# Shaping a minibinder against a bacterial acyl carrier protein

Our target was the acyl carrier protein of Pectobacterium brasiliense: MIDKKQLTDTIISIANSLDDNFSLVSSAQDTFSKMAIDSLGFVKLLVGIEERYQFEFDERDLDLSKYHTIEDLITTTYKYVNI

Our starting point was this 94-residue minibinder: SEEDEEEEEELEETEEELRELLRRLERRRDRTERLFRRLREERDRLPGDEAEEMEERIRRAERRMMNSVEKLIRMVEGLIRETREELREVRARL

Computed backbone of the complex, before any changes:
């Protein structure tokens, strides 16, 4: 069982490990556009989360357009890790 | 120029990362296919109505897992094509 604070901290850490030198994630409320995450960064983030928590996102959850902020991704991920 | 050479190196590194990611996803797809082959072998050892019920569960899980990994593969393949196009442009400037 993963608590939401731990999940948040981990996803922010994964996002920051992907290293775009121009943007650092400091908050779950940071938008994907503010962080300048491109399609490559997004795919690496999704796969990183999948590998860290040993699940696979459903096809519908793989689109960047679904997510405005990191919090949106955390909320979606939470459904998988608490099943 | 130095800027173009740096950009070329960055793009080459990006392409290498994407190809490694693609290989990992392809291995995941292969493992998933093998899993469902084994499950259908188990299905074949069940009586008819149990086998039919198991096949329905297998098809639902297979569709979900295969659609997901294949979409990721398509996304990564697209990124590789974009990266190679950028490389072509940079190399033409060098």
């Amino acid at each position: 069982m993963i608590d939401k604070k731990q999940l948040t901290d981990t996803i922010i850490s994964i996002a920051n490990s992907l290293d775009d030198n121009f943007s650092l994630v400091s908050s779950a409320q940071d938008t994907f556009s503010k962080m300048a995450i491109d399609s490559l960064g997004f795919v690496k983030l999704l796969v990183g989360i999948e590998e860290r928590y040993q699940f696979e996102f459903d096809e519908r959850d793989l689109d960047l357009s679904k997510y405005h902020t990191i919090e949106d991704l955390i909320t979606t991920t939470y459904k998988y890790v608490n099943i | 120029s130095e800027e173009d050479e740096e950009e070329e190196e960055e793009l080459e590194e990006t392409e290498e990362e994407l190809r490694e990611l693609l290989r990992r996803l392809e291995r995941r797809r292969d493992r998933t296919e093998r899993l469902f082959r084994r499950l259908r072998e188990e299905r074949d050892r069940l009586p008819g109505d149990e086998a039919e019920e198991m096949e329905e569960r297998i098809r639902r899980a297979e569709r979900r897992m295969m659609n997901s990994v294949e979409k990721l593969i398509r996304m990564v393949e697209g990124l590789i094509r974009e990266t190679r196009e950028e490389l072509r442009e940079v190399r033409a400037r060098l």

Let's look first at the site. The target offered a greasy patch, made of L40, F42, V43, V47 and L62, with S39 and K44 alongside. Around it lay acidic residues, including E50, E51, E56, E59 and D63. The binder met this surface with two helices, the first supplying E17, L18, L21, R24 and R28, and the second S68, K71, L72, M75 and L79.

A script chose the mutations, and each was compared with the best design so far, which I'll call the working design. All the structures and binding effects here were computed, and none has been tested by experiment.

## Round 1: Position 21

We began with L to H at position 21, and predicted binding was much weaker. The leucine, on the binder's first helix, had rested against the target's V47. With histidine, the design had no reliable placement on the target. A polar ring was probably a poor partner for that hydrocarbon surface.

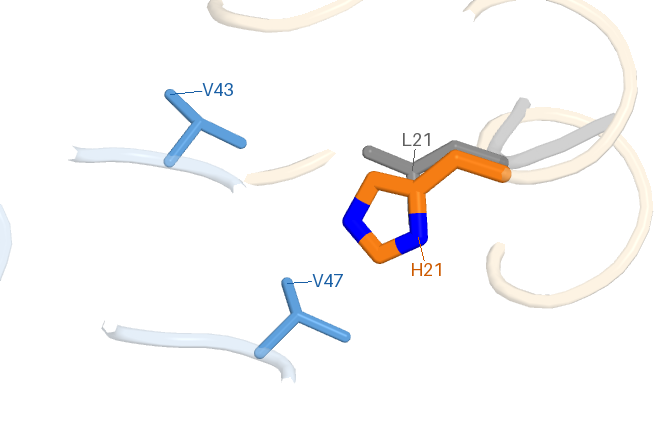
L to H at position 21, overlaid on the earlier design's pose near V43 and V47, with the old side chain gray, the new one orange and target residues blue. The close-ups each come from a single predicted structure, whose polar contacts are dashed; the text follows the consensus of the predictions, so the two can differ.

## Round 2: Position 72

On the second helix, L to F at position 72 made predicted binding much weaker. The leucine had touched the target's V47 and L62, and the variant could not be placed with confidence. Phenylalanine is also hydrophobic, so its larger, stiffer shape may have been hard to accommodate in this particular design.

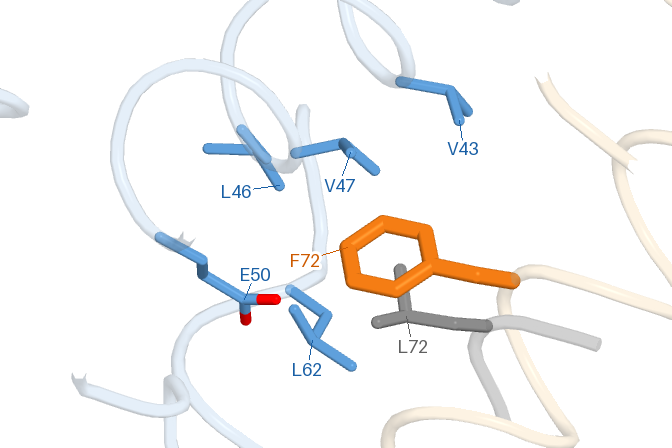
L to F at position 72, with target residues V43, L46, V47, E50 and L62.

## Round 3: Position 28

Next came R to I at position 28, with much weaker predicted binding. This first-helix arginine had formed salt bridges with the target's E50 and E56 while lying against E56. Isoleucine has neither the charge nor the reach for that, which plausibly explains why the binding arrangement became uncertain.

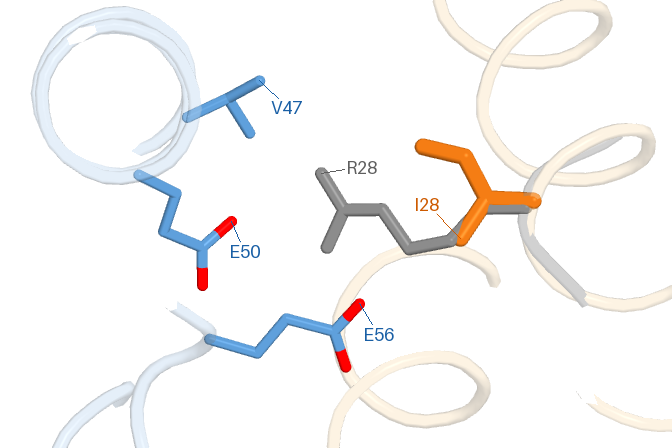
R to I at position 28, overlaid on the earlier design's pose near target residues V47, E50 and E56.

## Round 4: Position 75

With M to L at position 75, predicted binding weakened. The methionine had reached from the second helix to the target's V43, and the leucine variant gave no dependable complex. The two are similar in size, but methionine is unbranched and flexible, which may have let it follow the surface more closely.

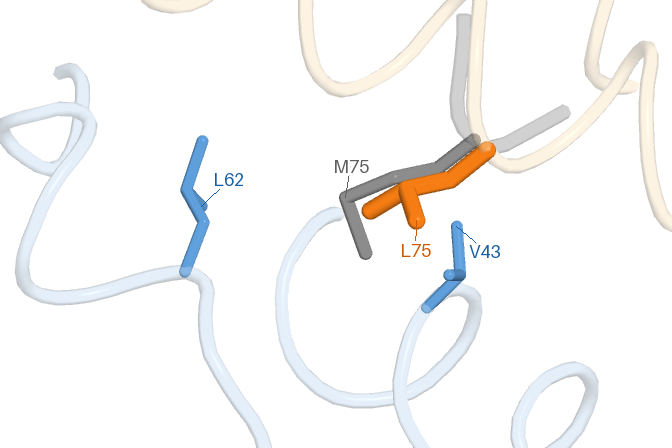
M to L at position 75, with target residues V43 and L62.

## Round 5: Position 32

For T to L at position 32, predicted binding was weaker. The threonine, on the first helix, had no consistent contact with the target, so losing one cannot explain why the variant's placement was doubtful. Perhaps a greasy side chain was ill suited to the neighborhood of the target's E56.

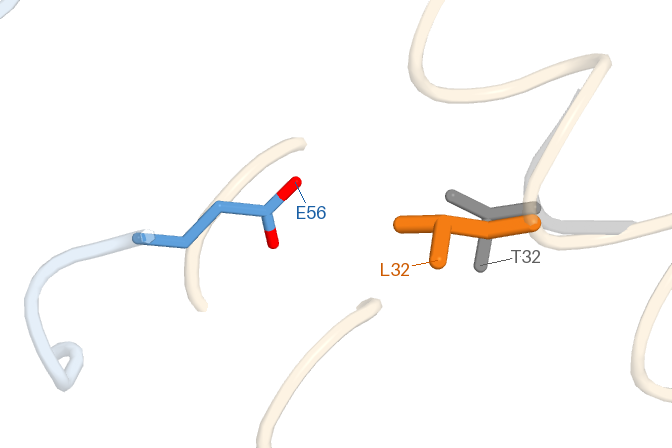
T to L at position 32, with target residue E56.

## Round 6: Position 18

Then we had L to A at position 18, and predicted binding was stronger. Alanine still touched the target's L40, as leucine had, and the binder's L21, a turn along the first helix, gained contact with the target's V43. My reading is that the smaller side chain let the helix settle more snugly. A18 joined the working design.

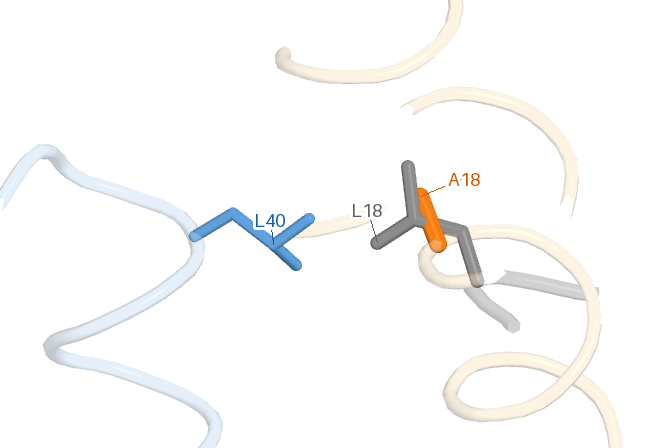
L to A at position 18, with target residue L40.

## Round 7: Position 28

Under R to M at position 28, predicted binding became much weaker. Arginine's salt bridges to the target's E50 and E56 were no longer possible, and no trustworthy arrangement emerged. Methionine kept a long, flexible chain, so this result and the isoleucine one together pointed to the charged tip as the important part.

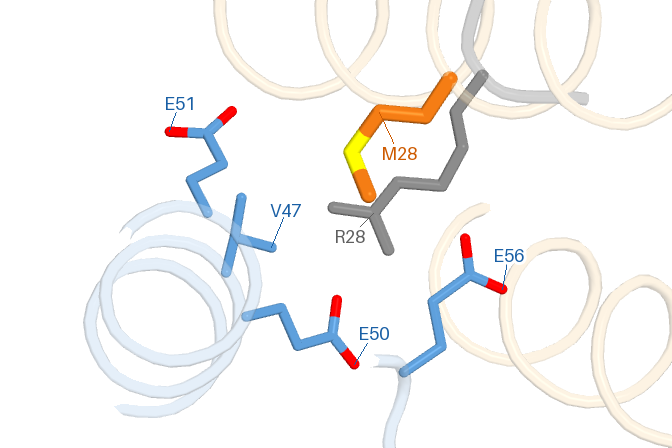
R to M at position 28, with target residues V47, E50, E51 and E56.

## Round 8: Position 68

The mutation S to T at position 68 left predicted binding much weaker. This second-helix serine had made a hydrogen bond to the backbone of the target's F57, in a loop. Threonine kept the hydroxyl, yet the complex became ill defined. Its extra methyl group may have crowded that close approach or turned the hydroxyl away.

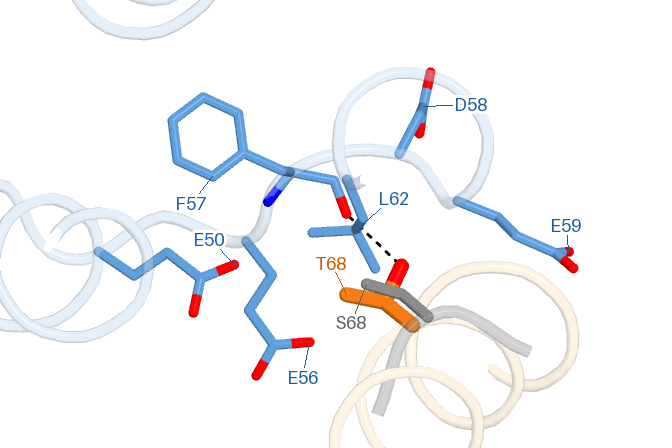
S to T at position 68, with target residues E50, E56, F57, D58, E59 and L62.

## Round 9: Position 71

After K to E at position 71, predicted binding was weaker. From the second helix, the lysine had lain along the target's E59 and L62, hydrogen bonded to the E59 backbone and formed a salt bridge with D63. The glutamate variant found no clear position, probably because it brought negative charge to an already acidic surface.

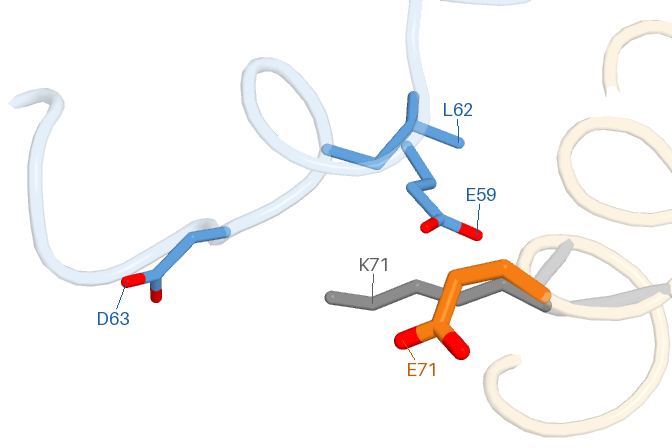
K to E at position 71, with target residues E59, L62 and D63.

## Round 10: Position 21

Back on the first helix, L to V at position 21 weakened predicted binding. Leucine had been nestled against the target's V43 and V47, whereas valine only grazed V43 and K44. Taken with histidine, this suggested that the position needed both hydrophobic character and enough length to reach the patch.

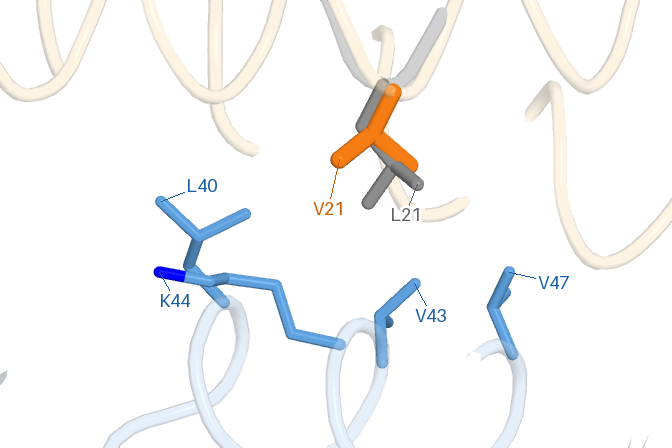
L to V at position 21, with target residues L40, V43, K44 and V47.

## Round 11: Position 79

With L to F at position 79, predicted binding became much stronger. Leucine had touched the target's S39 and L40, while phenylalanine kept only L40. Elsewhere on the second helix, though, the binder's N67 now met the target's E59, and its V76 met V43. The ring may have seated the whole helix better. We carried F79 forward alongside A18.

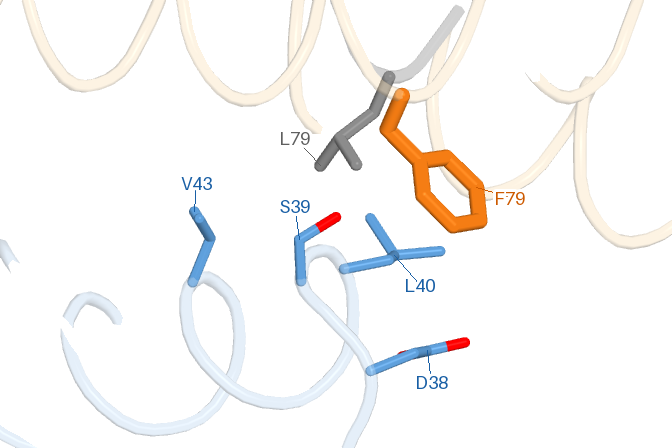
L to F at position 79, with target residues D38, S39, L40 and V43.

## Round 12: Position 32

Next, T to H at position 32 strengthened predicted binding. Where threonine had made no lasting contact, histidine formed a hydrogen bond with the target's E56, already a partner of the binder's R28. A polar side chain with enough reach seemed to suit this acidic edge, which also fitted the earlier result with leucine. The working design now held A18, H32 and F79.

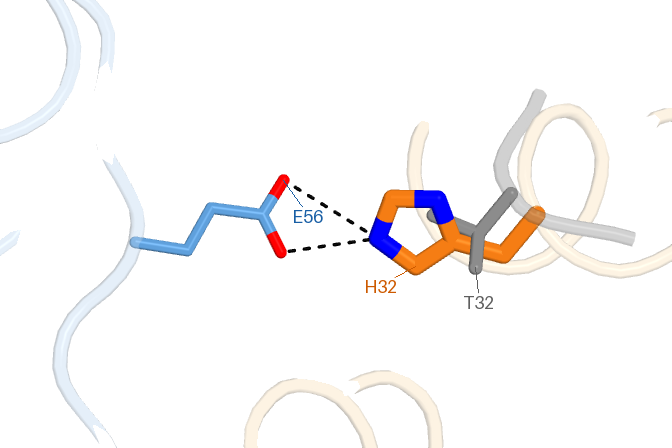
T to H at position 32, with target residue E56.

## Round 13: Position 25

For L to Q at position 25, predicted binding was much weaker. Both side chains, on the first helix, only brushed the target's V47. The changes came elsewhere: the binder's L21 lost the target's K44, and V76 lost V43. Even relief of a like-charge approach between the binder's E17 and the target's D19 did not compensate. Leucine may have been supporting the binder's own hydrophobic packing, holding its neighbors in place.

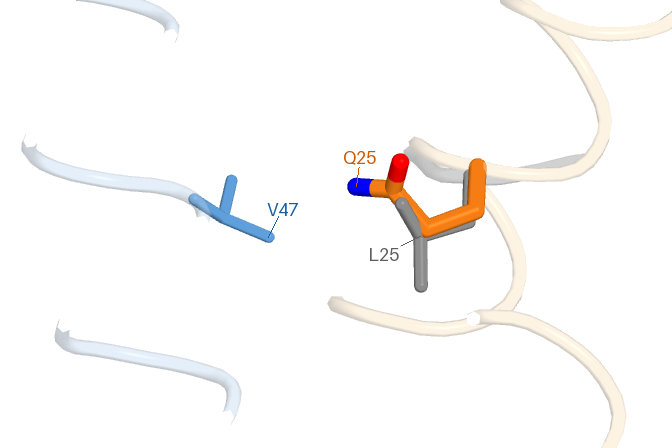
L to Q at position 25, with target residue V47.

## Round 14: Position 24

The mutation R to Y at position 24 left predicted binding about the same. Arginine's salt bridge from the first helix to the target's E51 gave way to a tyrosine that hydrogen bonded to E51 and lay against it and V47. The binder's L72 gained the target's V43, L21 lost K44 and V47, and E17 drew away from D19. The gains and losses apparently balanced, and R24 stayed.

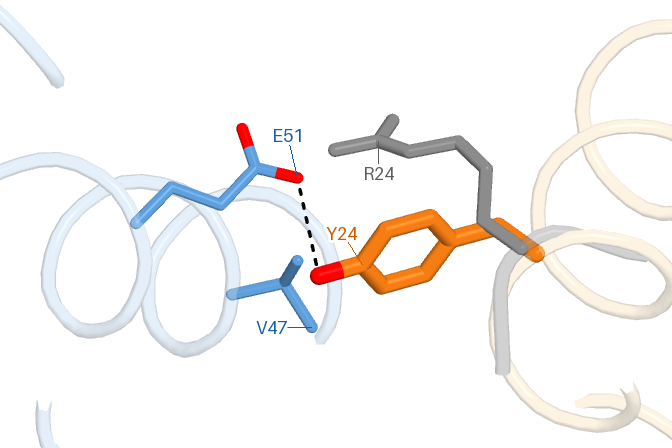
R to Y at position 24, with target residues V47 and E51.

## Round 15: Position 72

We met L to F at position 72 again, and this time predicted binding was essentially unchanged. Leucine had been touching only the target's L62, and the ring added V43, L46, V47 and E50. Meanwhile, the binder's L21 lost the target's K44 and V47, and M75 lost F42, so the ring seemed to gain at its neighbors' expense.

Notice the difference from round 2. The design had since acquired A18, H32 and F79, and we could not tell which of them made the ring tolerable. L72 remained.

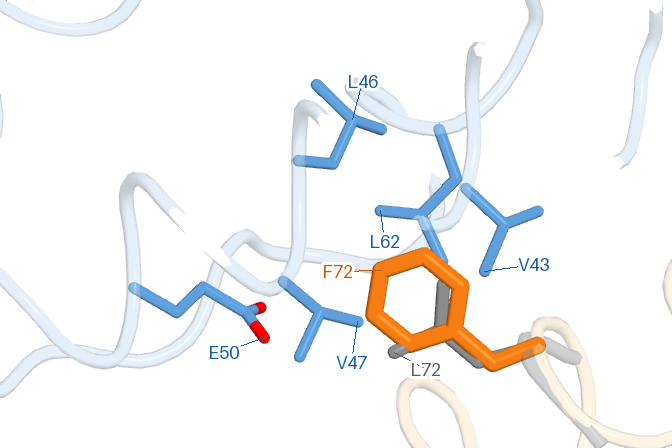
L to F at position 72, with target residues V43, L46, V47, E50 and L62.

## Round 16: Position 76

With V to Y at position 76, predicted binding was much weaker. Valine had sat against the target's V43, and the tyrosine variant could not be reliably positioned. A large ring with a polar tip probably did not fit this close spot between the second helix and the target.

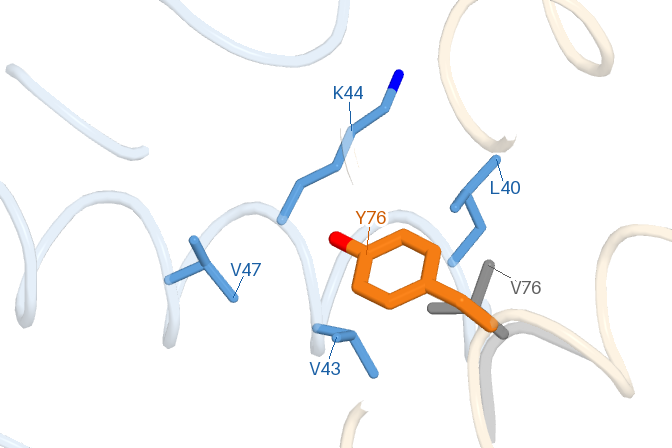
V to Y at position 76, with target residues L40, V43, K44 and V47.

## Round 17: Position 18

Predicted binding weakened with A to V at position 18. Both residues touched the target's L40, but the surrounding contacts shifted. The binder's L72 gained the target's V47 and F79 gained S39 and V43, while L21 lost V43 and K44 and M75 lost F42. As with leucine, extra bulk here seemed to keep L21 away from V43.

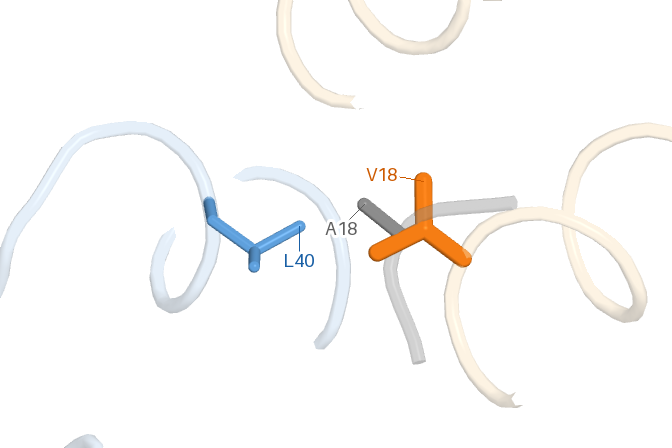
A to V at position 18, with target residue L40.

## Round 18: Position 79

After F to Y at position 79, predicted binding was about as strong as before. The ring stayed against the target's L40, and the added hydroxyl hydrogen bonded to D38. Such a bond has to compete with water, which may be why it brought no clear benefit. We kept F79.

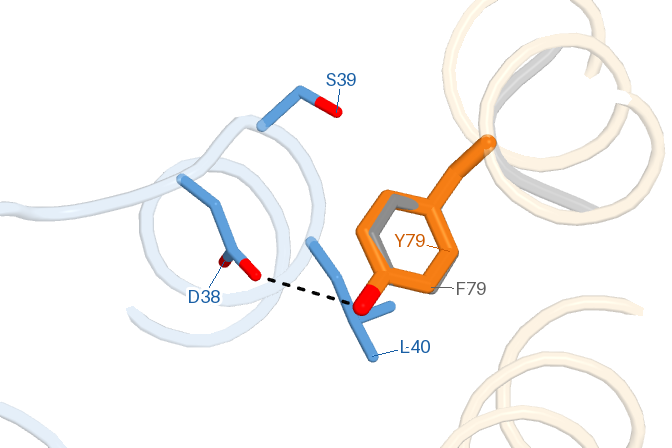
F to Y at position 79, with target residues D38, S39 and L40.

## What this target wants from a binder

The best design carried L to A at position 18, T to H at position 32 and L to F at position 79. Its modeled interface was confident, and its predicted binding was much stronger than at the start.

Here is its sequence: SEEDEEEEEELEETEEEARELLRRLERRRDRHERLFRRLREERDRLPGDEAEEMEERIRRAERRMMNSVEKLIRMVEGFIRETREELREVRARL

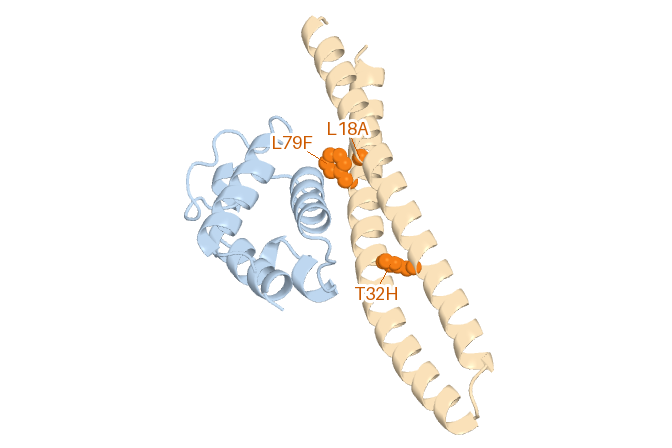
The final complex, with the target pale blue, the binder pale orange and the side chains that differ from the start shown as orange spheres.

So what should you take home? Over the target's greasy patch, the predictions favored hydrophobic side chains of the right size. On the binder, that meant a small alanine at 18 and an aromatic ring at 79, both against the target's L40, with leucine at 21, flexible methionine at 75 and compact valine at 76 around V43. Leucine at 25 also mattered, perhaps as internal support. At 72, leucine was the safer choice, since tolerance of phenylalanine depended on the rest of the design.

Along the acidic rim, the predictions favored positive charges and hydrogen bond donors: the binder's R28 for the target's E50 and E56, H32 for E56, K71 for D63, and a small S68 for the F57 backbone. Position 24 could serve E51 with either arginine or tyrosine.

What they disfavored was extra bulk at 18, 68 or 76, a shorter side chain at 21, a branched one at 75, polar residues at 21 or 25, greasy ones at 28 or 32, and negative charge at 71.